User: Which surface of this Campylobacterales hydrogenase does the antibody Fv cover?

Target: MSEDIKVLEAKVANLLQFFAKDDYSKNKVAPHIAKVSLEMNHLYQDLGFKSRVEMGKYMSEHFPKLSRMKPKETLWKKYLYDLILETAPACAECRDQDTCFACRV

Starting Fv: VH: QVQLVQSGAEVKKPGSSVKVSCKASGGSFSFLSSILSWVRQAPGQGLEWMGGIIPRFGATNYAQKFQGRVTITADESTSTAYMELSSLRSEDTAVYYCARETMRGYLDVWGQGTTVTVSS VL: DIQMTQSPSSVSTSVGDRVTITCRASQDIKKYLAWYQQKPGKAPKLLIYDADNLESGVPSRFSGSGSGTDFTLTISTLQPEDFATYYCQQYYSYPYTFGGGTKVDIK

This is the structural model for those sequences.
């Protein structure tokens, strides 16, 4: 795993842990989402959810304030990486992050 | 006791910018564990939320009304947040407050306010 | 955005009176509502959070109630130091929004 990937994973984990509702969310859920967020598909798919709505409920359960902060139209992986001021690996080679499909997932 | 101390009053001309500081101090307060909001109040008017920052991540949220004119920043080394409002107009004359936002979202500690007067 | 409609905009009243202030949200905000007190020239002060929880150090004559869209702040026996303007605030979603305020004045 490259140093850059380790840094991204740690930043996403730290963000989620800051907003974790309880110790389970902090120590189990947050690290797992951070690791999966490095993968190339839609975050809800890579986490094994059937829909974005199902993932949204899960995020609200474990990170309620973070969920209330998220703009309705913004997708979760983009939102997490925007908050840590980074670009997701799936989006890393896009020339125009606003139009690149990989940056919108 | 946790305190938020803001910079002093400002008189500005239309078209200029203002930068208000908010220094956190006291007690066991952790600046990096905080969320800070900015709220303004025009003379004789109500309260208006402008935006906020999570200093640990530098992440910001702005009310749409102020998007493009407001910039909120934080300096960990001085435990100070800043709000800069650009392209000032007379309608921007107000008292500007910083406040600590809890994880639930309510504002439990308030700065004393900074009066900004925009006049030609 | 969630609009907060606060009423009345002002009330003239006497020490010892019971004061009731209402706040209505344009959509369900559950219990994500706070009440603030503001005196002239001063910053707002948190009174009540999560609709009905009294902040530490706030006198028990203040109480809050409601959930969903309709909320009430009650001052059971008004004291001289309670003449102020009162604001509700929703924190269910960004942008956070405030009611227009209720000024409680001496009759």
């Amino acid at each position: 795993m490259s140093e850059d990937i380790k840094v991204l994973e740690a930043k996403v984990a730290n963000l989620l842990q800051f907003f974790a509702k309880d110790d389970y969310s902090k120590n189990k859920v947050a690290p797992h989402i951070a690791k999966v967020s490095l993968e190339m598909n839609h975050l809800y798919q890579d986490l094994g959810f059937k829909s974005r709505v199902e993932m949204g409920k899960y995020m609200s359960e474990h990170f309620p304030k973070l969920s209330r902060m998220k703009p309705k139209e913004t997708l979760w992986k983009k939102y997490l990486y925007d908050l840590i001021l980074e670009t997701a690996p799936a989006c890393a080679e896009c020339r125009d992050q606003d139009t690149c499909f990989a940056c919108r997932v | 006791q946790v305190q938020l101390v803001q910079s002093g009053a400002e008189v500005k001309k239309p078209g200029s910018s203002v930068k208000v500081s908010c220094k956190a101090s006291g007690g066991s307060f952790s600046f990096l564990s905080s969320i800070l909001s900015w709220v303004r109040q025009a003379p004789g008017q109500g309260l208006e939320w402008m935006g906020g920052i999570i200093p640990r991540f530098g992440a910001t949220n702005y009310a749409q009304k102020f998007q493009g004119r407001v910039t909120i920043t934080a300096d960990e080394s001085t435990s100070t947040a800043y709000m800069e409002l650009s392209s000032l107009r007379s309608e921007d004359t107000a008292v500007y407050y910083c406040a600590r936002e809890t994880m639930r979202g309510y504002l439990d500690v308030w700065g004393q306010g900074t009066t900004v007067t925009v006049s030609s | 955005d969630i609009q907060m409609t606060q009423s009345p905009s002002s009330v003239s009243t006497s020490v010892g009176d019971r004061v009731t202030i209402t706040c209505r949200a344009s959509q369900d905000i559950k219990k994500y509502l706070a009440w603030y007190q503001q005196k002239p020239g001063k910053a707002p002060k948190l009174l009540i959070y999560d609709a009905d929880n009294l902040e530490s150090g706030v006198p028990s004559r203040f109480s809050g109630s409601g959930s969903g869209t309709d909320f009430t702040l009650t001052i059971s026996t008004l004291q001289p130091e309670d003449f102020a303007t009162y604001y509700c605030q929703q924190y269910y979603s960004y942008p956070y929004t405030f009611g227009g305020g209720t000024k409680v004045d001496i009759k």

Advisor: It covers a mostly helical patch, where the target's Leu15, Phe18, Phe19 and Met69 offer hydrophobic surface and its Lys65 and Arg68 carry positive charge. Numbering is sequential along each chain. Every structure here, like every gain, loss or unchanged result, is a computational estimate rather than a measurement. Each trial is compared with the parent, the best design so far.

User: What happens with heavy-chain Ile54 to Gly? The isoleucine lies against the target's Phe18 and Phe19.

Advisor: The swap is predicted to weaken binding. No reliable pose emerges, but removing the side chain probably leaves those rings without a hydrophobic partner.

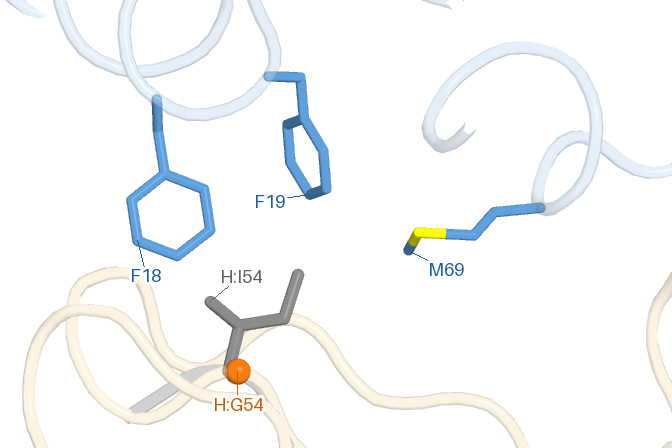
Heavy-chain Ile54 to Gly, overlaid on the parent's pose near target Phe18, Phe19 and Met69, with old side chains gray, new ones orange and target residues blue. Each close-up shows one of several predicted models, with close polar atoms joined by dashes; the text goes by what most predictions agree on, which may be fewer bonds.

User: And heavy-chain Gly105 to Asp, where the glycine grazes the target's Lys65 and Arg68?

Advisor: Predicted binding is weaker, and the pose is uncertain. Despite the positive neighbors, there may be no room for a carboxylate, or the loop may need glycine's flexibility.

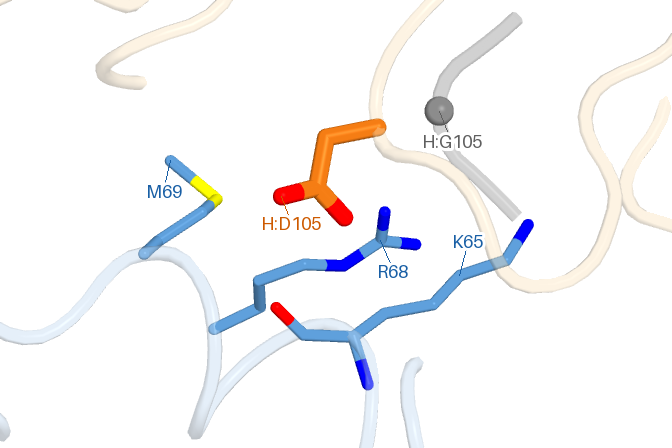
Heavy-chain Gly105 to Asp, with target Lys65, Arg68 and Met69.

User: Take heavy-chain Phe57 to Met with light-chain Tyr32 to Glu. The phenylalanine contacts the target's Asn14, Leu15 and Phe18, while the tyrosine lies along its Arg68 and hydrogen-bonds to it.

Advisor: Together they are predicted to impair binding. Both remove an aromatic ring, but without a dependable pose or separate swaps, neither can be singled out.

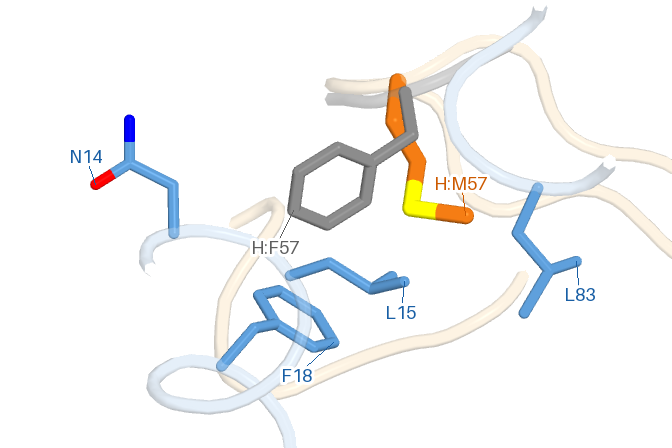
Heavy-chain Phe57 to Met, overlaid on the parent's pose near target Asn14, Leu15 and Phe18.

User: What about heavy-chain Asn61 to Trp? The asparagine only brushes the target's Met69.

Advisor: This is predicted to improve binding, and it joins the parent. Tryptophan rests against the target's Met69 and Leu83 and hydrogen-bonds to its Tyr79. The large indole probably covers hydrophobic surface beyond asparagine's reach while still offering a polar NH.

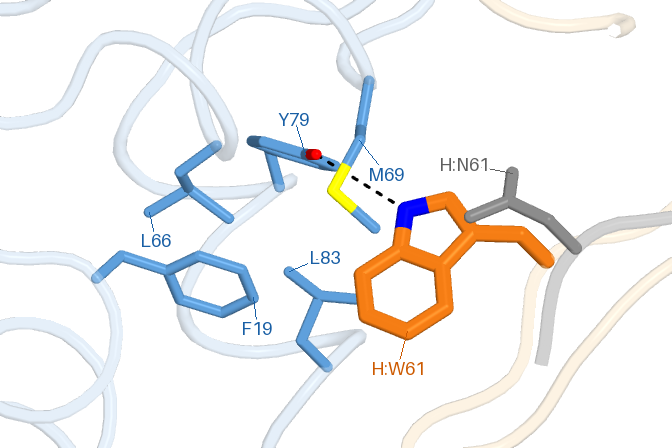
Heavy-chain Asn61 to Trp, with target Met69, Tyr79 and Leu83.

User: How does heavy-chain Ile35 to Val fare with light-chain Tyr91 to Gly? Ile35 meets the target's Phe18, and Tyr91 now skims its Arg68.

Advisor: Predicted binding is much weaker, with no trustworthy pose. Both side chains shrink, which could loosen the interface or the support beneath the binding loops.

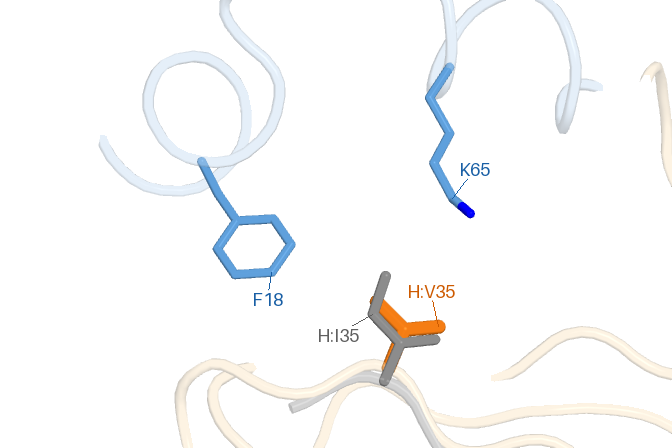
Heavy-chain Ile35 to Val, with target Phe18 and Lys65.

User: Heavy-chain Glu101 forms a salt bridge with the target's Lys65. What does Glu101 to Tyr do?

Advisor: It is predicted to be severely damaging. The geometry is unresolved, but a neutral, bulky ring cannot replace the charge pairing, which is the likely cause.

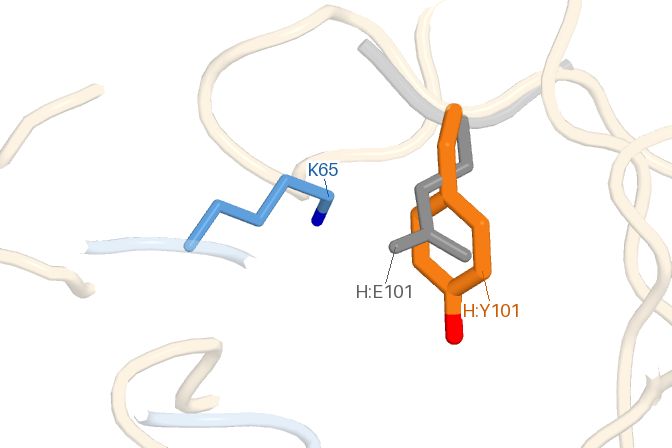
Heavy-chain Glu101 to Tyr, overlaid on the parent's pose beside target Lys65.

User: Consider heavy-chain Ile54 to Gln and Thr102 to Gln. Ile54 contacts the target's Phe18 and Phe19, and Thr102 lightly touches its Lys65.

Advisor: The pair is predicted to weaken binding. Gln54 keeps Phe18 but loses Phe19, and Gln102 stays marginal. Heavy-chain Ile35 picks up Phe19, and the backbone of heavy-chain Met103 hydrogen-bonds to Lys65, apparently without compensating. Alongside the glycine result, this suggests position 54 needs hydrophobic bulk, though Gln102 may contribute.

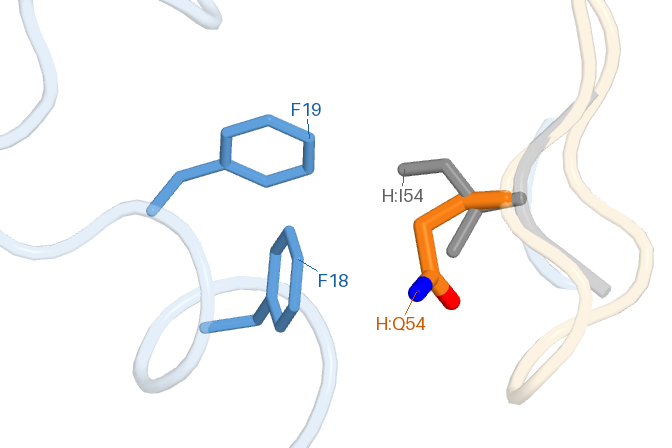
Heavy-chain Ile54 to Gln, with target Phe18 and Phe19.

User: And light-chain Tyr32 to Asn with Tyr91 to Leu? Tyr32 lies against the target's Arg68, which Tyr91 just grazes.

Advisor: These swaps are predicted to impair binding, and the model settles on no clear pose. Aromatic faces suit arginine's flat, charged end, so losing the rings may matter.

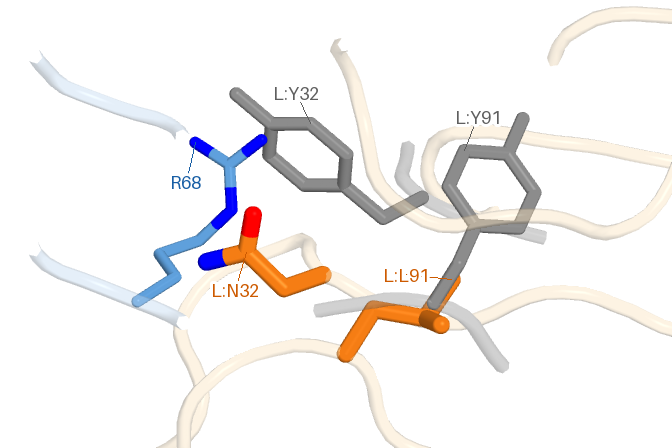
Light-chain Tyr32 to Asn and Tyr91 to Leu, with target Arg68.

User: Suppose heavy-chain Ile35 to Val comes with Phe57 to Glu. Both old residues contact the target's Phe18, and Phe57 also meets its Asn14 and Leu15.

Advisor: Predicted binding is far weaker, and the placement is unreliable. A charge against hydrophobic surface is plausibly costly, but the valine may share the blame.

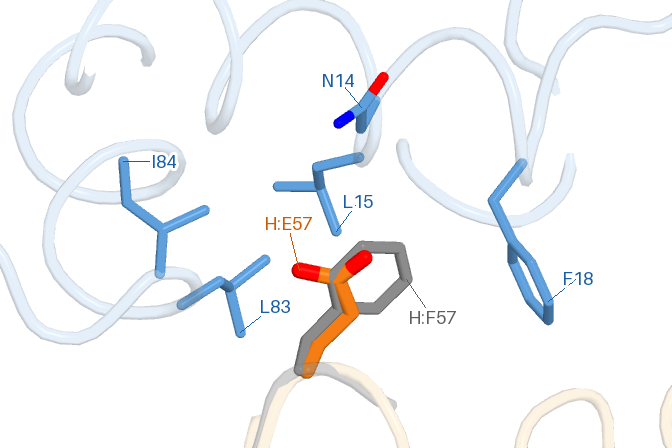
Heavy-chain Phe57 to Glu, overlaid on the parent's pose near target Asn14, Leu15 and Phe18.

User: What of heavy-chain Phe57 to Met with Gly58 to Val? Phe57 has those same contacts, and Gly58 brushes the target's Leu85.

Advisor: The combination is predicted to be tolerated, with little change, so the parent stays. Met57 keeps the target's Leu15 and Phe18 but loses Asn14, and Val58 makes no lasting contact. Methionine seems a workable hydrophobic substitute. That casts suspicion on light-chain Glu32 in the earlier pairing, although the backgrounds differ.

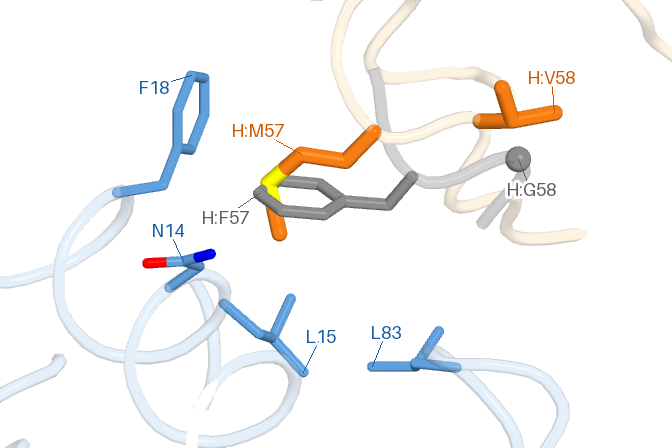
Heavy-chain Phe57 to Met and Gly58 to Val, with target Asn14, Leu15 and Phe18.

User: How about heavy-chain Ser33 to Asp with light-chain Lys30 to Asp? The serine skims the target's Phe18, and the lysine has no stable contact.

Advisor: They are predicted to strengthen binding greatly, and both enter the parent. Contacts do not explain it, since Asp33 still only skims Phe18 and Asp30 holds on to nothing. A more negative binder may suit the target's Lys65 and Arg68 at a distance, but neither swap can be credited alone.

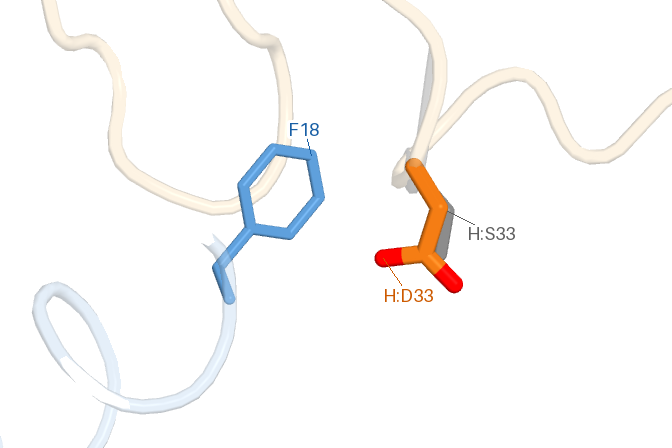
Heavy-chain Ser33 to Asp, with target Phe18.

User: Heavy-chain Ala59 sits against the target's Leu83. What follows from Ala59 to Gly?

Advisor: The swap is predicted to be advantageous and is carried forward. Gly59 forms a backbone-to-backbone hydrogen bond with Leu83, while heavy-chain Ile35 gains the target's Phe19 and heavy-chain Phe57 gains its Ile84. Losing the methyl group probably lets the loop settle closer.

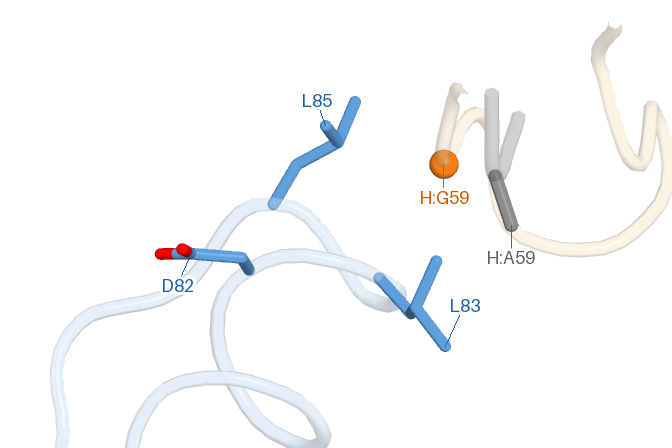
Heavy-chain Ala59 to Gly, with target Asp82, Leu83 and Leu85.

User: And heavy-chain Phe57 to His, now that the phenylalanine touches the target's Asn14, Leu15, Phe18 and Ile84?

Advisor: Predicted binding is weaker. Histidine adds a hydrogen bond to Asn14 and keeps Leu15 and Ile84, but loses Phe18. The polar bond seems a poor trade for that hydrophobic contact, which methionine preserves.

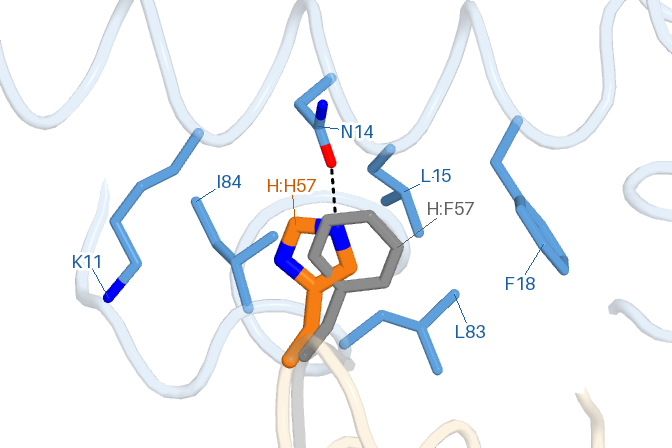
Heavy-chain Phe57 to His, with target Asn14, Leu15, Phe18 and Ile84.

User: What about heavy-chain Phe57 to Tyr with light-chain Tyr32 to Trp? Phe57 sits as before, and Tyr32 lies along the target's Arg68 and hydrogen-bonds to it.

Advisor: This is predicted to impair binding sharply. Tyr57 hydrogen-bonds to the backbone of the target's Asn14 but, like histidine, loses Phe18. Trp32 stays against Arg68 without the hydrogen bond, although light-chain Tyr94 gains a backbone-to-backbone one with that arginine. Either loss could be responsible.

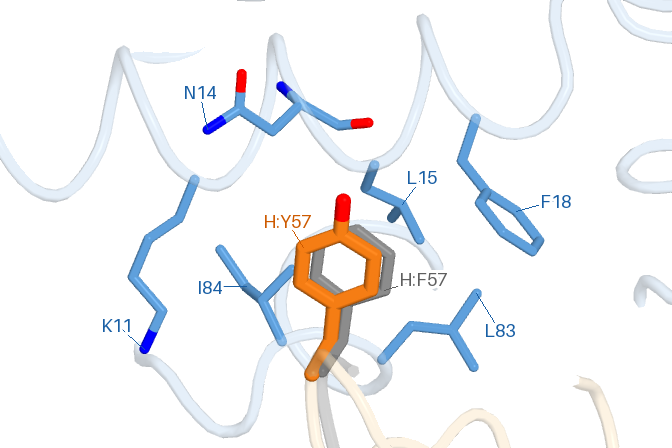
Heavy-chain Phe57 to Tyr, with target Asn14, Leu15, Phe18 and Ile84.

User: Take heavy-chain Gly58 to Phe with Gly59 to Leu. Gly58 grazes the target's Leu83 and Leu85, and Gly59 has the backbone bond to Leu83.

Advisor: The pair is predicted to be very damaging. Phe58 finds no stable partner, and Leu59 touches Leu83 without the backbone bond. Heavy-chain Ile35 trades the target's Phe19 for Lys65, heavy-chain Phe57 loses Ile84, and heavy-chain Trp61 loses its bond to Tyr79. The added bulk probably displaces the loop.

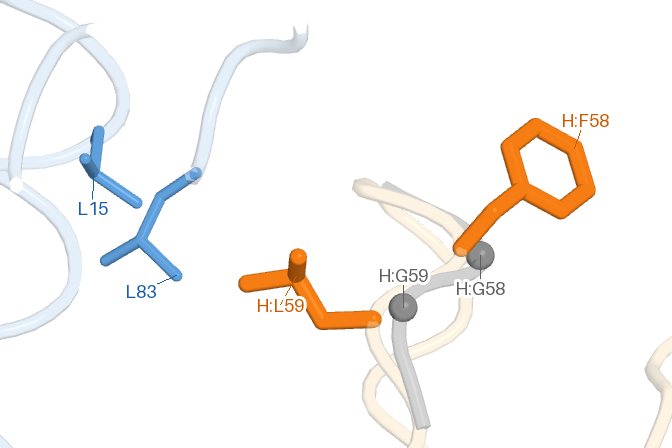
Heavy-chain Gly58 to Phe and Gly59 to Leu, with the parent overlaid on the new pose near target Leu15 and Leu83.

User: Which design is best overall?

Advisor: It combines heavy-chain Ser33 to Asp, Ala59 to Gly and Asn61 to Trp with light-chain Lys30 to Asp. Its interface is modelled confidently, and predicted binding is far stronger than at the start.

Final Fv: VH: QVQLVQSGAEVKKPGSSVKVSCKASGGSFSFLDSILSWVRQAPGQGLEWMGGIIPRFGGTWYAQKFQGRVTITADESTSTAYMELSSLRSEDTAVYYCARETMRGYLDVWGQGTTVTVSS VL: DIQMTQSPSSVSTSVGDRVTITCRASQDIDKYLAWYQQKPGKAPKLLIYDADNLESGVPSRFSGSGSGTDFTLTISTLQPEDFATYYCQQYYSYPYTFGGGTKVDIK

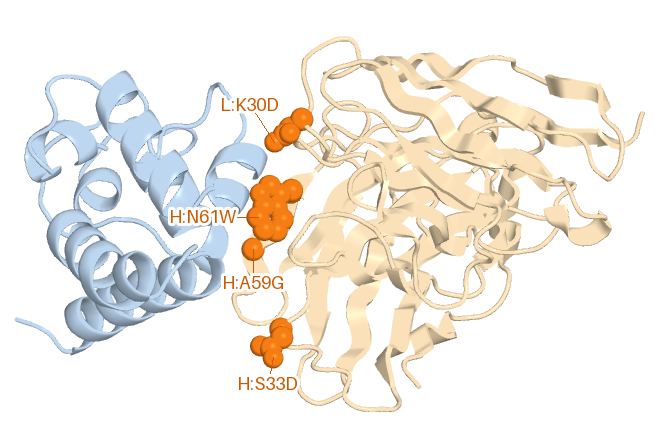
The final complex, with the target pale blue, the binder pale orange and changed side chains as orange spheres.

User: So what does this target want from a binder?

Advisor: The predictions favor hydrophobic cover for the target's Leu15, Phe18 and Phe19, supplied by heavy-chain Ile35, Ile54, Phe57 and Met103. Around its Met69, Tyr79 and Leu83, they favor a large ring at heavy-chain 61 and glycine at heavy-chain 59 for a close backbone approach.

The target's Lys65 is best paired with heavy-chain Glu101, supported by light-chain Tyr96. Its Arg68 sits against light-chain Tyr32 and Tyr92, and its Met69 against light-chain Tyr94. Aspartates at heavy-chain 33 and light-chain 30 are favored together, though one at heavy-chain 105 is not.

The predictions argue against shrinking heavy-chain 54, putting polar groups at heavy-chain 54 or 57, and losing the salt bridge. On evidence from paired swaps only, they also disfavor crowding heavy-chain 58 and 59, shortening heavy-chain Ile35, and replacing light-chain Tyr32 or Tyr91.